The starting design was a 65-residue minibinder with two helices, modelled against the bacterial SsrA-binding protein.

Target sequence: MAKEKGTHVIARNRKARHDYHIEATVEAGIVLQGTEVKSLRMGRASLVDGFASISRGEIWLEGVHIPEYTQGTWTNHAARRKRKLLMHRAEIDKLAAKGRETGYTLVPLSLYFKDGRAKAEIALAKGKKEYDKRHALRERQDRREAERAMSLRRAR

Starting design: QEDDEDELEYHASQMKNLIRQMRNEIQDMISSGASPEDIAQTIQRYMQRLRRLLRRFLRALRRQQ

In silico complex, binder last:
């Protein structure tokens, strides 16, 4: 895999990278129909409305638009069907636990082919406004404590 | 079952997070002068996501009954 053709990006979710702080990413396989694979090879996918959800120990990609390509034309019938993601159970469990925490969501950042197989990059993400507000507050507190510690050393 | 309760909590948290994200995005769009049509389209996309999450929540709730 890594030393041969590498990665062919199909689609990116530029809006998600703008709107979220990305805490972690996980690579997942995607269960596709043959007509969808052909569309992905032609670069036809939209992630902007995509999210991942976890139910009964499985993780699903929802809201992603992949049109069907048949008879030399594109159709949108079932283009937004939910699709099963293939990911180790331990990773699914960790994402589920984080998904129960305030502010976290699961979003697709990219779709790509890796060694001929379709993959999705799934992010554990937090809205930038919530992230920036909490980080700014914590950074002010950390800075104040560091300044106090340095002041005490100087006074010695 | 406790698995079903965890699923309800998960979907409820995700719906709450999605509503917060929608509010933040709409505020940004208004601040940057986005058209009413663009704002309505954005709301509609969030509402589609919310309907999917609500469906999952209700399905899990029925399993507990």
């Amino acid at each position: 895999m890594a030393k041969e053709k590498g990665t062919h990006v199909i689609a990116r979710n530029r809006k998600a990278r703008h709107d979220y702080h990305i805490e972690a990413t996980v690579e997942a396989g995607i269960v596709l129909q043959g007509t969808e694979v052909k569309s992905l090879r032609m670069g036809r996918a939209s992630l902007v409305d995509g999210f991942a959800s976890i139910s009964r120990g499985e993780i699903w990609l929802e809201g992603v638009h992949i049109p069907e390509y048949t008879q030399g034309t594109w159709t949108n019938h079932a283009a937004r069907r939910k699709r099963k993601l293939l990911m180790h159970r331990a990773e699914i469990d960790k994402l589920a636990a984080k998904g129960r925490e305030t502010g976290y969501t699961l979003v697709p950042l990219s779709l790509y082919f890796k060694d001929g197989r379709a993959k999705a990059e799934i992010a554990l993400a937090k809205g930038k406004k919530e992230y920036d507000k909490r980080h700014a507050l914590r950074e002010r507190q950390d800075r104040r404590e560091a300044e106090r510690a340095m002041s005490l050393r100087r006074a010695r | 079952q406790e698995d079903d309760e965890d699923e309800l909590e998960y979907h409820a948290s995700q719906m709450k997070n999605l509503i917060r994200q929608m509010r933040n995005e709409i505020q940004d769009m208004i601040s940057s002068g986005a058209s009413p049509e663009d704002i309505a389209q954005t709301i509609q996309r969030y509402m589609q996501r919310l309907r999917r999450l609500l469906r999952r929540f209700l399905r899990a709730l029925r399993r507990q009954q």

Every structure and outcome here was predicted by computer, and binding was never measured.

Helix 1 of the binder laid Y10 against target I54, A96, G99 and R100, while its S13, Q14 and N17 hydrogen-bonded to the target backbone from G99 to Y104. Helix 2 crossed target F51, with binder arginines forming salt bridges to target D49 and E62 on either side.

In round 1, R45L+R49E+R56K ranked lower than the starting design. The complex could no longer be placed reliably. Binder R45 had paired with target D49, R49 had rested on target F51, and R56 had paired with target E62. Removing positive charge and adding an acid near D49 may have been costly.

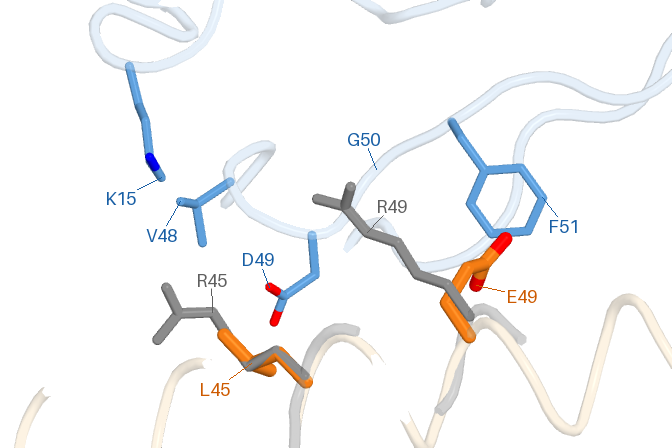
R49E and R45L near target D49 and F51, overlaid on the earlier pose, with old side chains gray, new ones orange and target residues blue. Throughout, dashed lines are the polar contacts of just the one model drawn; the text goes by what most predictions agree on, which may be fewer bonds.

Round 2 tried Q21L+E25R, and the rank was essentially unchanged. L21 exchanged a hydrogen bond to target Y20 for packing on Y20 and T105. Position 25 lay between opposite target charges, so arginine traded a salt bridge with K15 for one with D19. Neither mutation was kept.

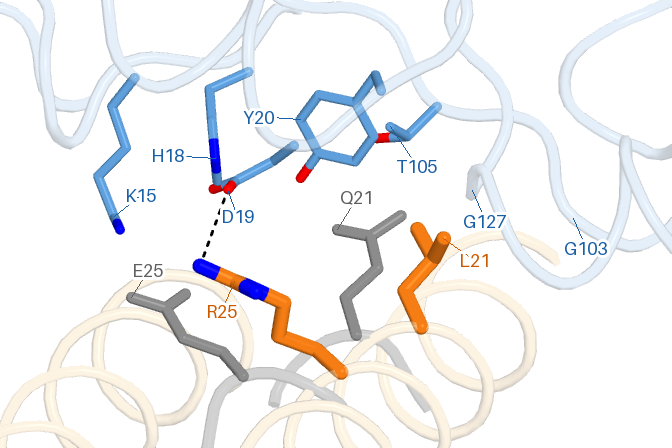
Q21L and E25R with target K15, D19, Y20 and T105.

With N24S+Q27E+R52I in round 3, the modelled interface improved, and all three were carried forward. I52 gave up arginine's salt bridge to target E62 and hydrogen bond to the R80 backbone, but packed against F51 and E62. A branched hydrocarbon plausibly suits that aromatic surface, though its effect was not isolated. S24 lost asparagine's contacts with target K129 and E130, and E27 made no lasting contact.

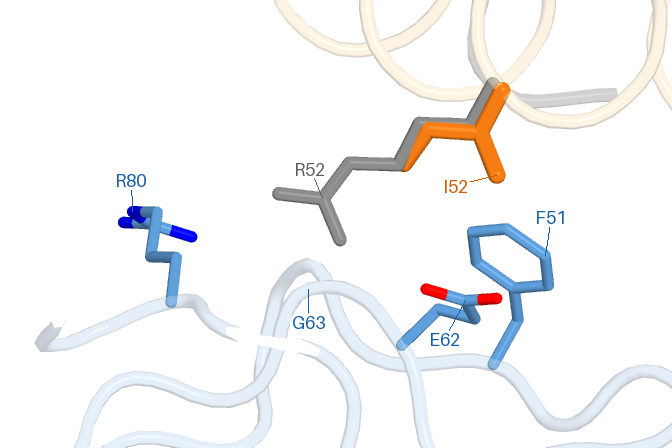
R52I beside target F51, E62 and R80.

Round 4's R20M+I52A was inferior by the score to the best design so far. M20 packed more closely on target T102 than arginine had and reached E130, but A52 only grazed target F51 and E62. Alanine was probably too short to cover that surface.

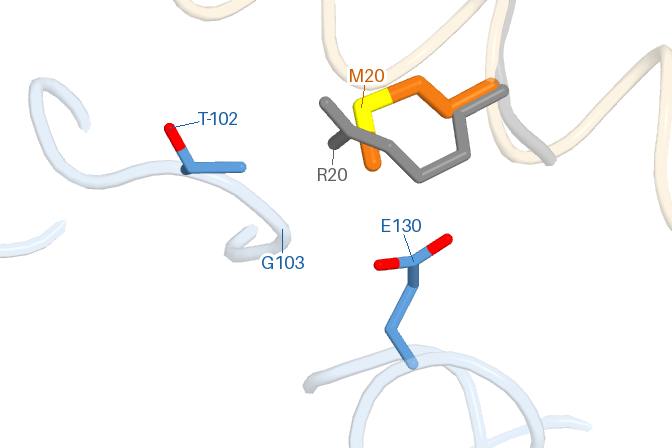
R20M near target T102, G103 and E130.

Q21E+R49P+R63K, in round 5, made the modelled interaction weaker. The binder shifted: E21 bonded to target S55, whereas glutamine had packed on Y20, and K63 left target R56. P49 lay on target F51 and S53, losing arginine's contacts with V48 and D49. Proline disrupts helical hydrogen bonding, which may have contributed.

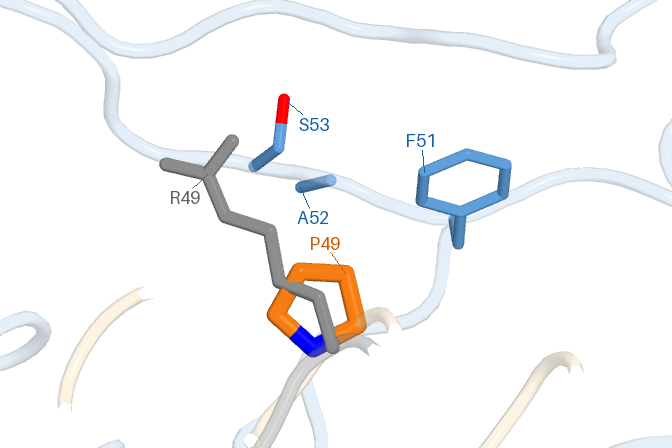
R49P near target F51, A52 and S53, with the old binder overlaid on the new pose.

In round 6, S13G+Q14S+D28E was expected to reduce affinity sharply. No dependable binding position emerged. Binder S13 and Q14 had bonded to the target backbone around G99, and D28 had paired with target K129. Glutamate retained that charge, so the likelier culprits were helix-loosening glycine and a serine too short to replace glutamine.

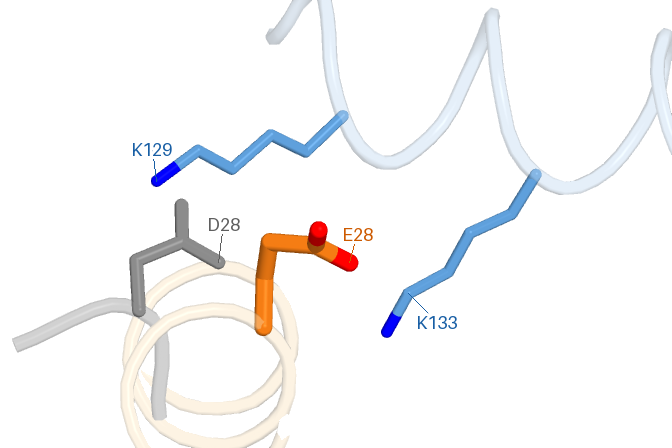
D28E near target K129 and K133.

Round 7 brought Y10Q+Q14H, which ranked far lower. The binder's placement became uncertain. Glutamine lacks the broad ring that had covered target I54 and A96, and the more rigid histidine may not reproduce Q14's bonds to target G99, Y104 and T105.

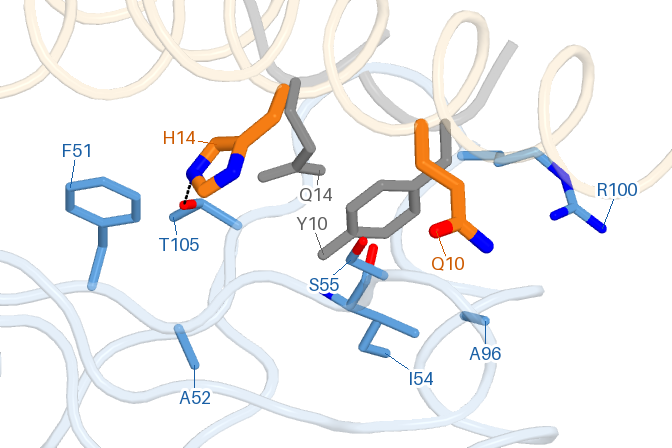
Y10Q and Q14H among target I54, A96, R100 and T105.

Under Y10F+R45D in round 8, the modelled interface deteriorated badly. Again the model found no trustworthy arrangement. Phenylalanine kept the ring and lost only the hydroxyl, whereas aspartate put a negative charge where R45 had paired with target D49. Repulsion is the simpler explanation, but a role for the hydroxyl cannot be excluded.

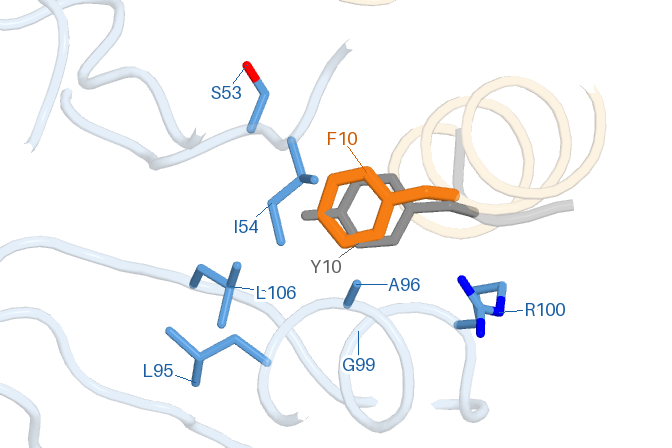
Y10F beside target I54, A96, G99 and R100.

Round 9 tested E25K+R49K, and the modelled interaction got stronger, making this the best design so far. K25 formed a salt bridge with target D19, which glutamate had faced with like charge. K49 still packed on target D49 and F51 but dropped a bond to the V48 backbone. Binder Q14 and N17 also gained packing on target T105 and Y104. Since arginine at 25 had reached D19 without a net gain, that bridge may not be the whole explanation.

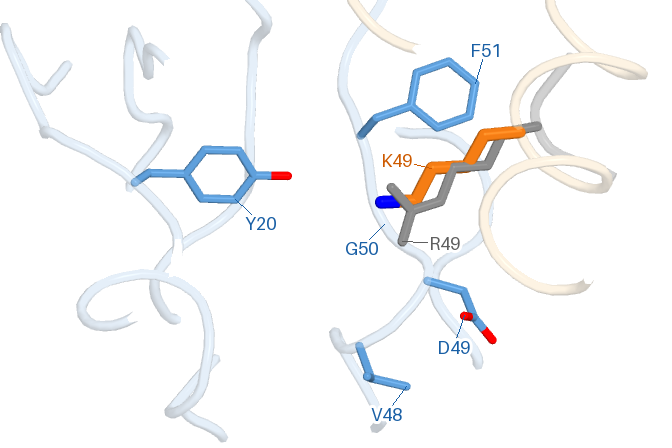
R49K near target V48, D49 and F51.

R20V+S31D followed in round 10 and ranked lower. Binder R20, by now packed on target T102 and paired with E130, became a valine that could only lean on E130. Position 31 stayed clear of the target, so the lost salt bridge and loosened packing along the T102 loop were the probable costs.

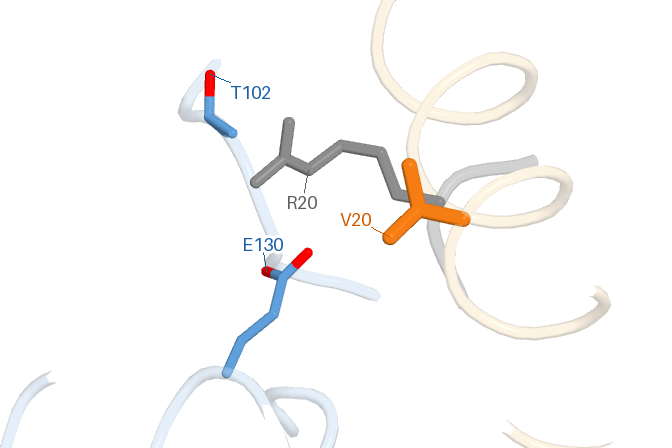
R20V with target T102 and E130.

For D6E+I52V in round 11, the predicted affinity was about the same, and the pair was set aside. Position 6 lost only a glancing contact with target R100. V52 still packed on target F51 and E62, suggesting that a smaller branched side chain suffices there.

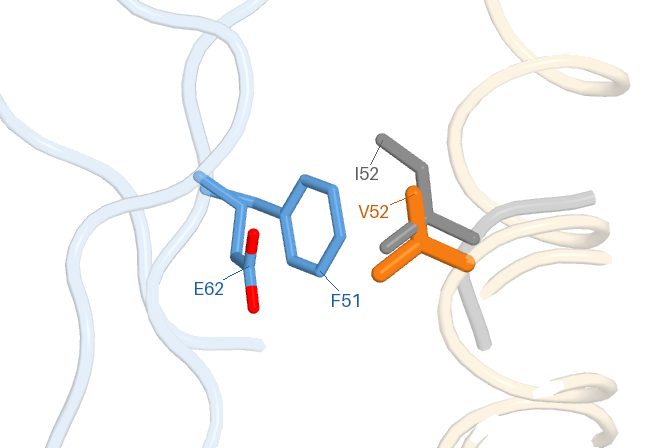
I52V against target F51 and E62.

In round 12, E7N+D28L proved much inferior by the score. The binder had no well-defined position. E7 had packed on and hydrogen-bonded to target S55, which the shorter asparagine might not reach, while D28 had no stable contact at this stage.

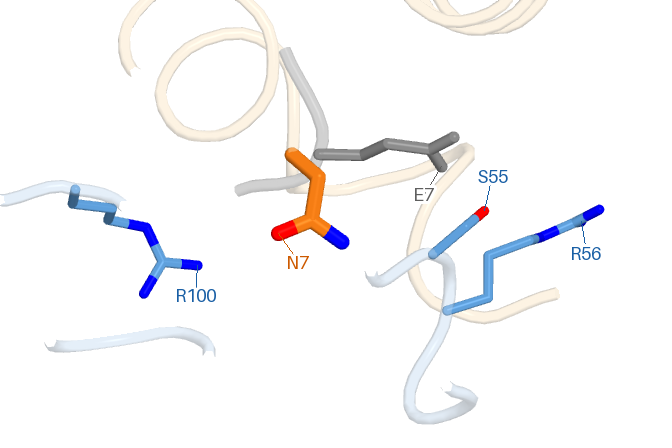
E7N near target S55, R56 and R100, overlaid on the earlier pose.

Round 13 combined S24Y+K49F+R56M, and the modelled interaction became far weaker. Its geometry was too uncertain to read. Tyrosine added bulk near target K129, while the other mutations removed positive charge beside target D49 and E62. Crowding or poorer charge matching could have been responsible.

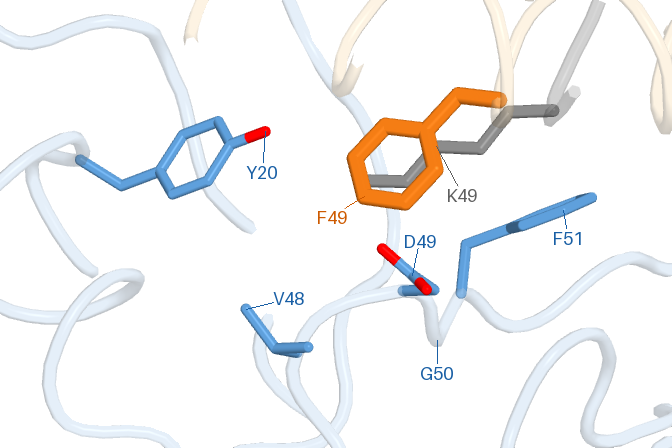
K49F near target Y20, D49 and F51.

N17S+R56A, in round 14, left the rank roughly level and was not adopted. S17 retained only target G103 from asparagine's wider hold on the loop, and A56 lost both the salt bridge to target E62 and an unfavorable approach to K82. New bonds from binder Y10 and S13 to the target backbone may have compensated. Neither original side chain appeared indispensable.

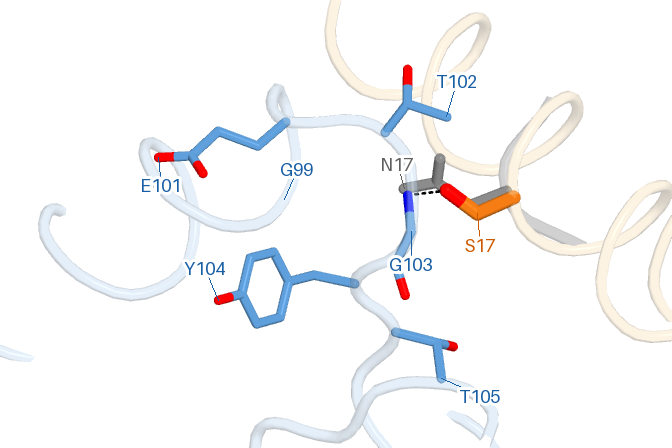
N17S along the target loop from E101 to Y104.

With R20K+D28Q+R51E in round 15, the design ranked much lower. K20 scarcely reached target T102 and E130, losing arginine's salt bridge despite having the same charge. Q28 brushed target H18, and binder position 51 remained out of contact. Packing by binder Q14 and N17 also loosened, but these changes do not clearly explain so large a drop.

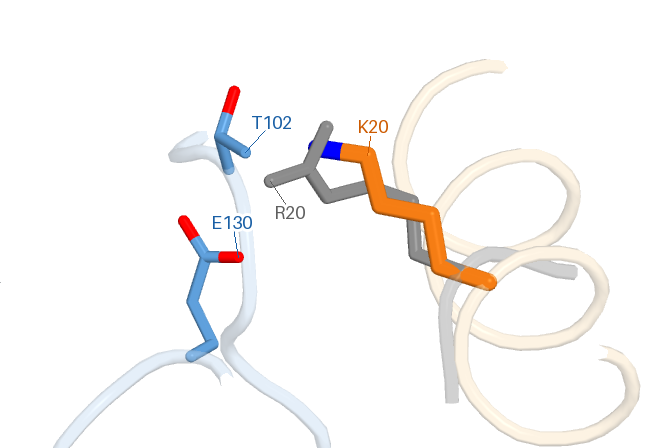
R20K near target T102 and E130.

Round 16 introduced S13Y+R45E, which was expected to reduce affinity greatly. The model could not settle on a complex. Tyrosine may have been too large where serine sat against target R100, and glutamate would be expected to repel target D49, formerly R45's partner.

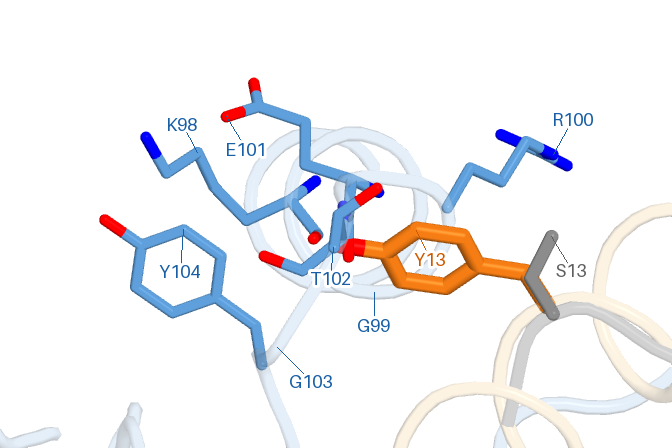
S13Y beside target G99, R100 and E101, overlaid on the earlier pose.

After E9A+E27W+R45L in round 17, the modelled interface deteriorated severely. No credible placement remained. Binder E9 had packed on target R100, while E27 had lacked a regular partner. Leucine could not preserve R45's salt bridge to target D49, a loss shared with other poorly ranked variants, though always alongside other mutations.

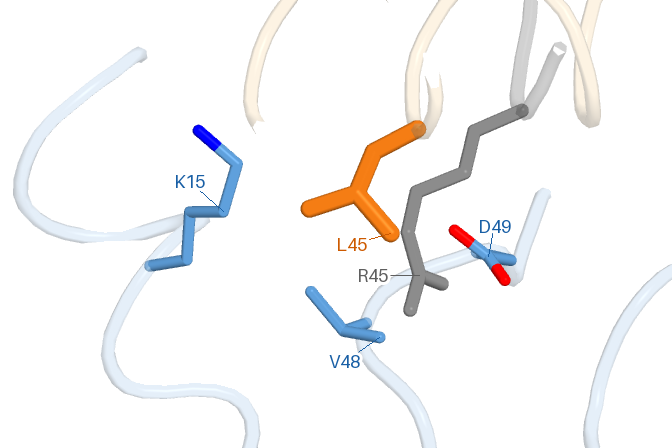
R45L near target K15, V48 and D49.

Round 18's L18M+R56H was superior by the score and became the best design so far. Leucine had only skimmed target T105, whereas the longer, flexible methionine packed on both T105 and F51. H56 replaced the salt bridge to target E62 with a hydrogen bond and no longer set a full positive charge beside K82. Either change could have helped.

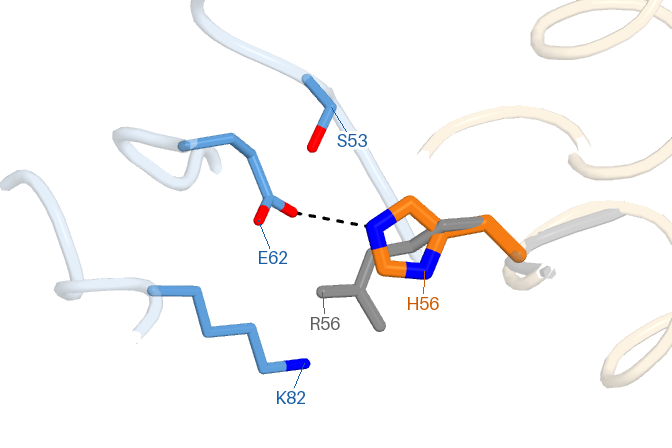
R56H among target S53, E62 and K82.

In round 19, E7N+S13I+D28L weakened the modelled interaction. N7 lost target S55, I13 packed on R100 as serine had, and L28 touched target D19 and K129 but could not keep the salt bridge that D28 had regained with K129. Binder Y10, Q14 and N17 also lost contacts. This complex stayed well defined despite including both mutations from round 12, so their effect seemed to depend on the surrounding sequence.

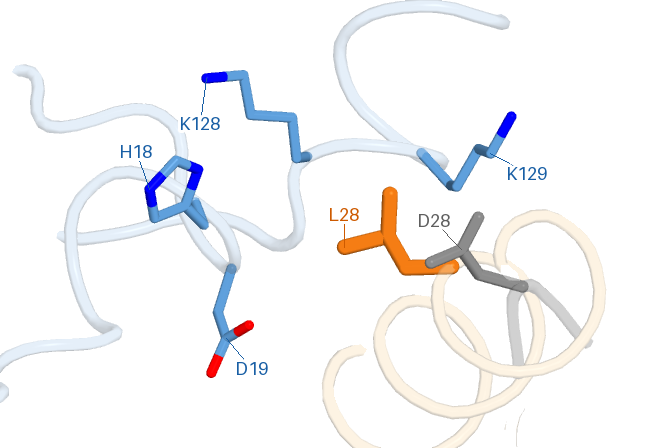
D28L near target D19 and K129.

The best design overall came from round 18 and carried L18M+N24S+E25K+Q27E+R49K+R52I+R56H. It ranked far higher than the start, with a confidently predicted interface.

Final design: QEDDEDELEYHASQMKNMIRQMRSKIEDMISSGASPEDIAQTIQRYMQKLRILLRHFLRALRRQQ

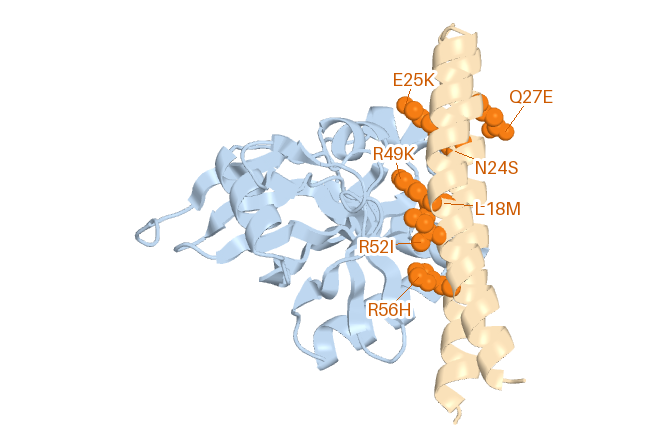
The final complex, with the target pale blue, the binder pale orange and side chains that differ from the start as orange spheres.

For this target, the predictions favor a binder whose first helix places tyrosine at 10 over target I54 and A96, small serine at 13 against R100, and glutamine at 14 to bond with the backbone near G99. Asparagine at 17 extends that bonding, although serine was tolerated. Around target F51, they favor hydrophobic packing from methionine at 18, isoleucine or valine at 52, and leucine at 53, which was never varied.

The preferred polar pairings, binder first, are E7 with S55, R20 with E130, K25 with D19, D28 with K129, R45 and K49 with D49, and H56 with E62. The predictions argue against acids near target D49, losing arginine at 20 or 45, glycine or tyrosine at 13, proline at 49, and alanine at 52. Because mutations were always made in groups, each single-position preference remains an inference.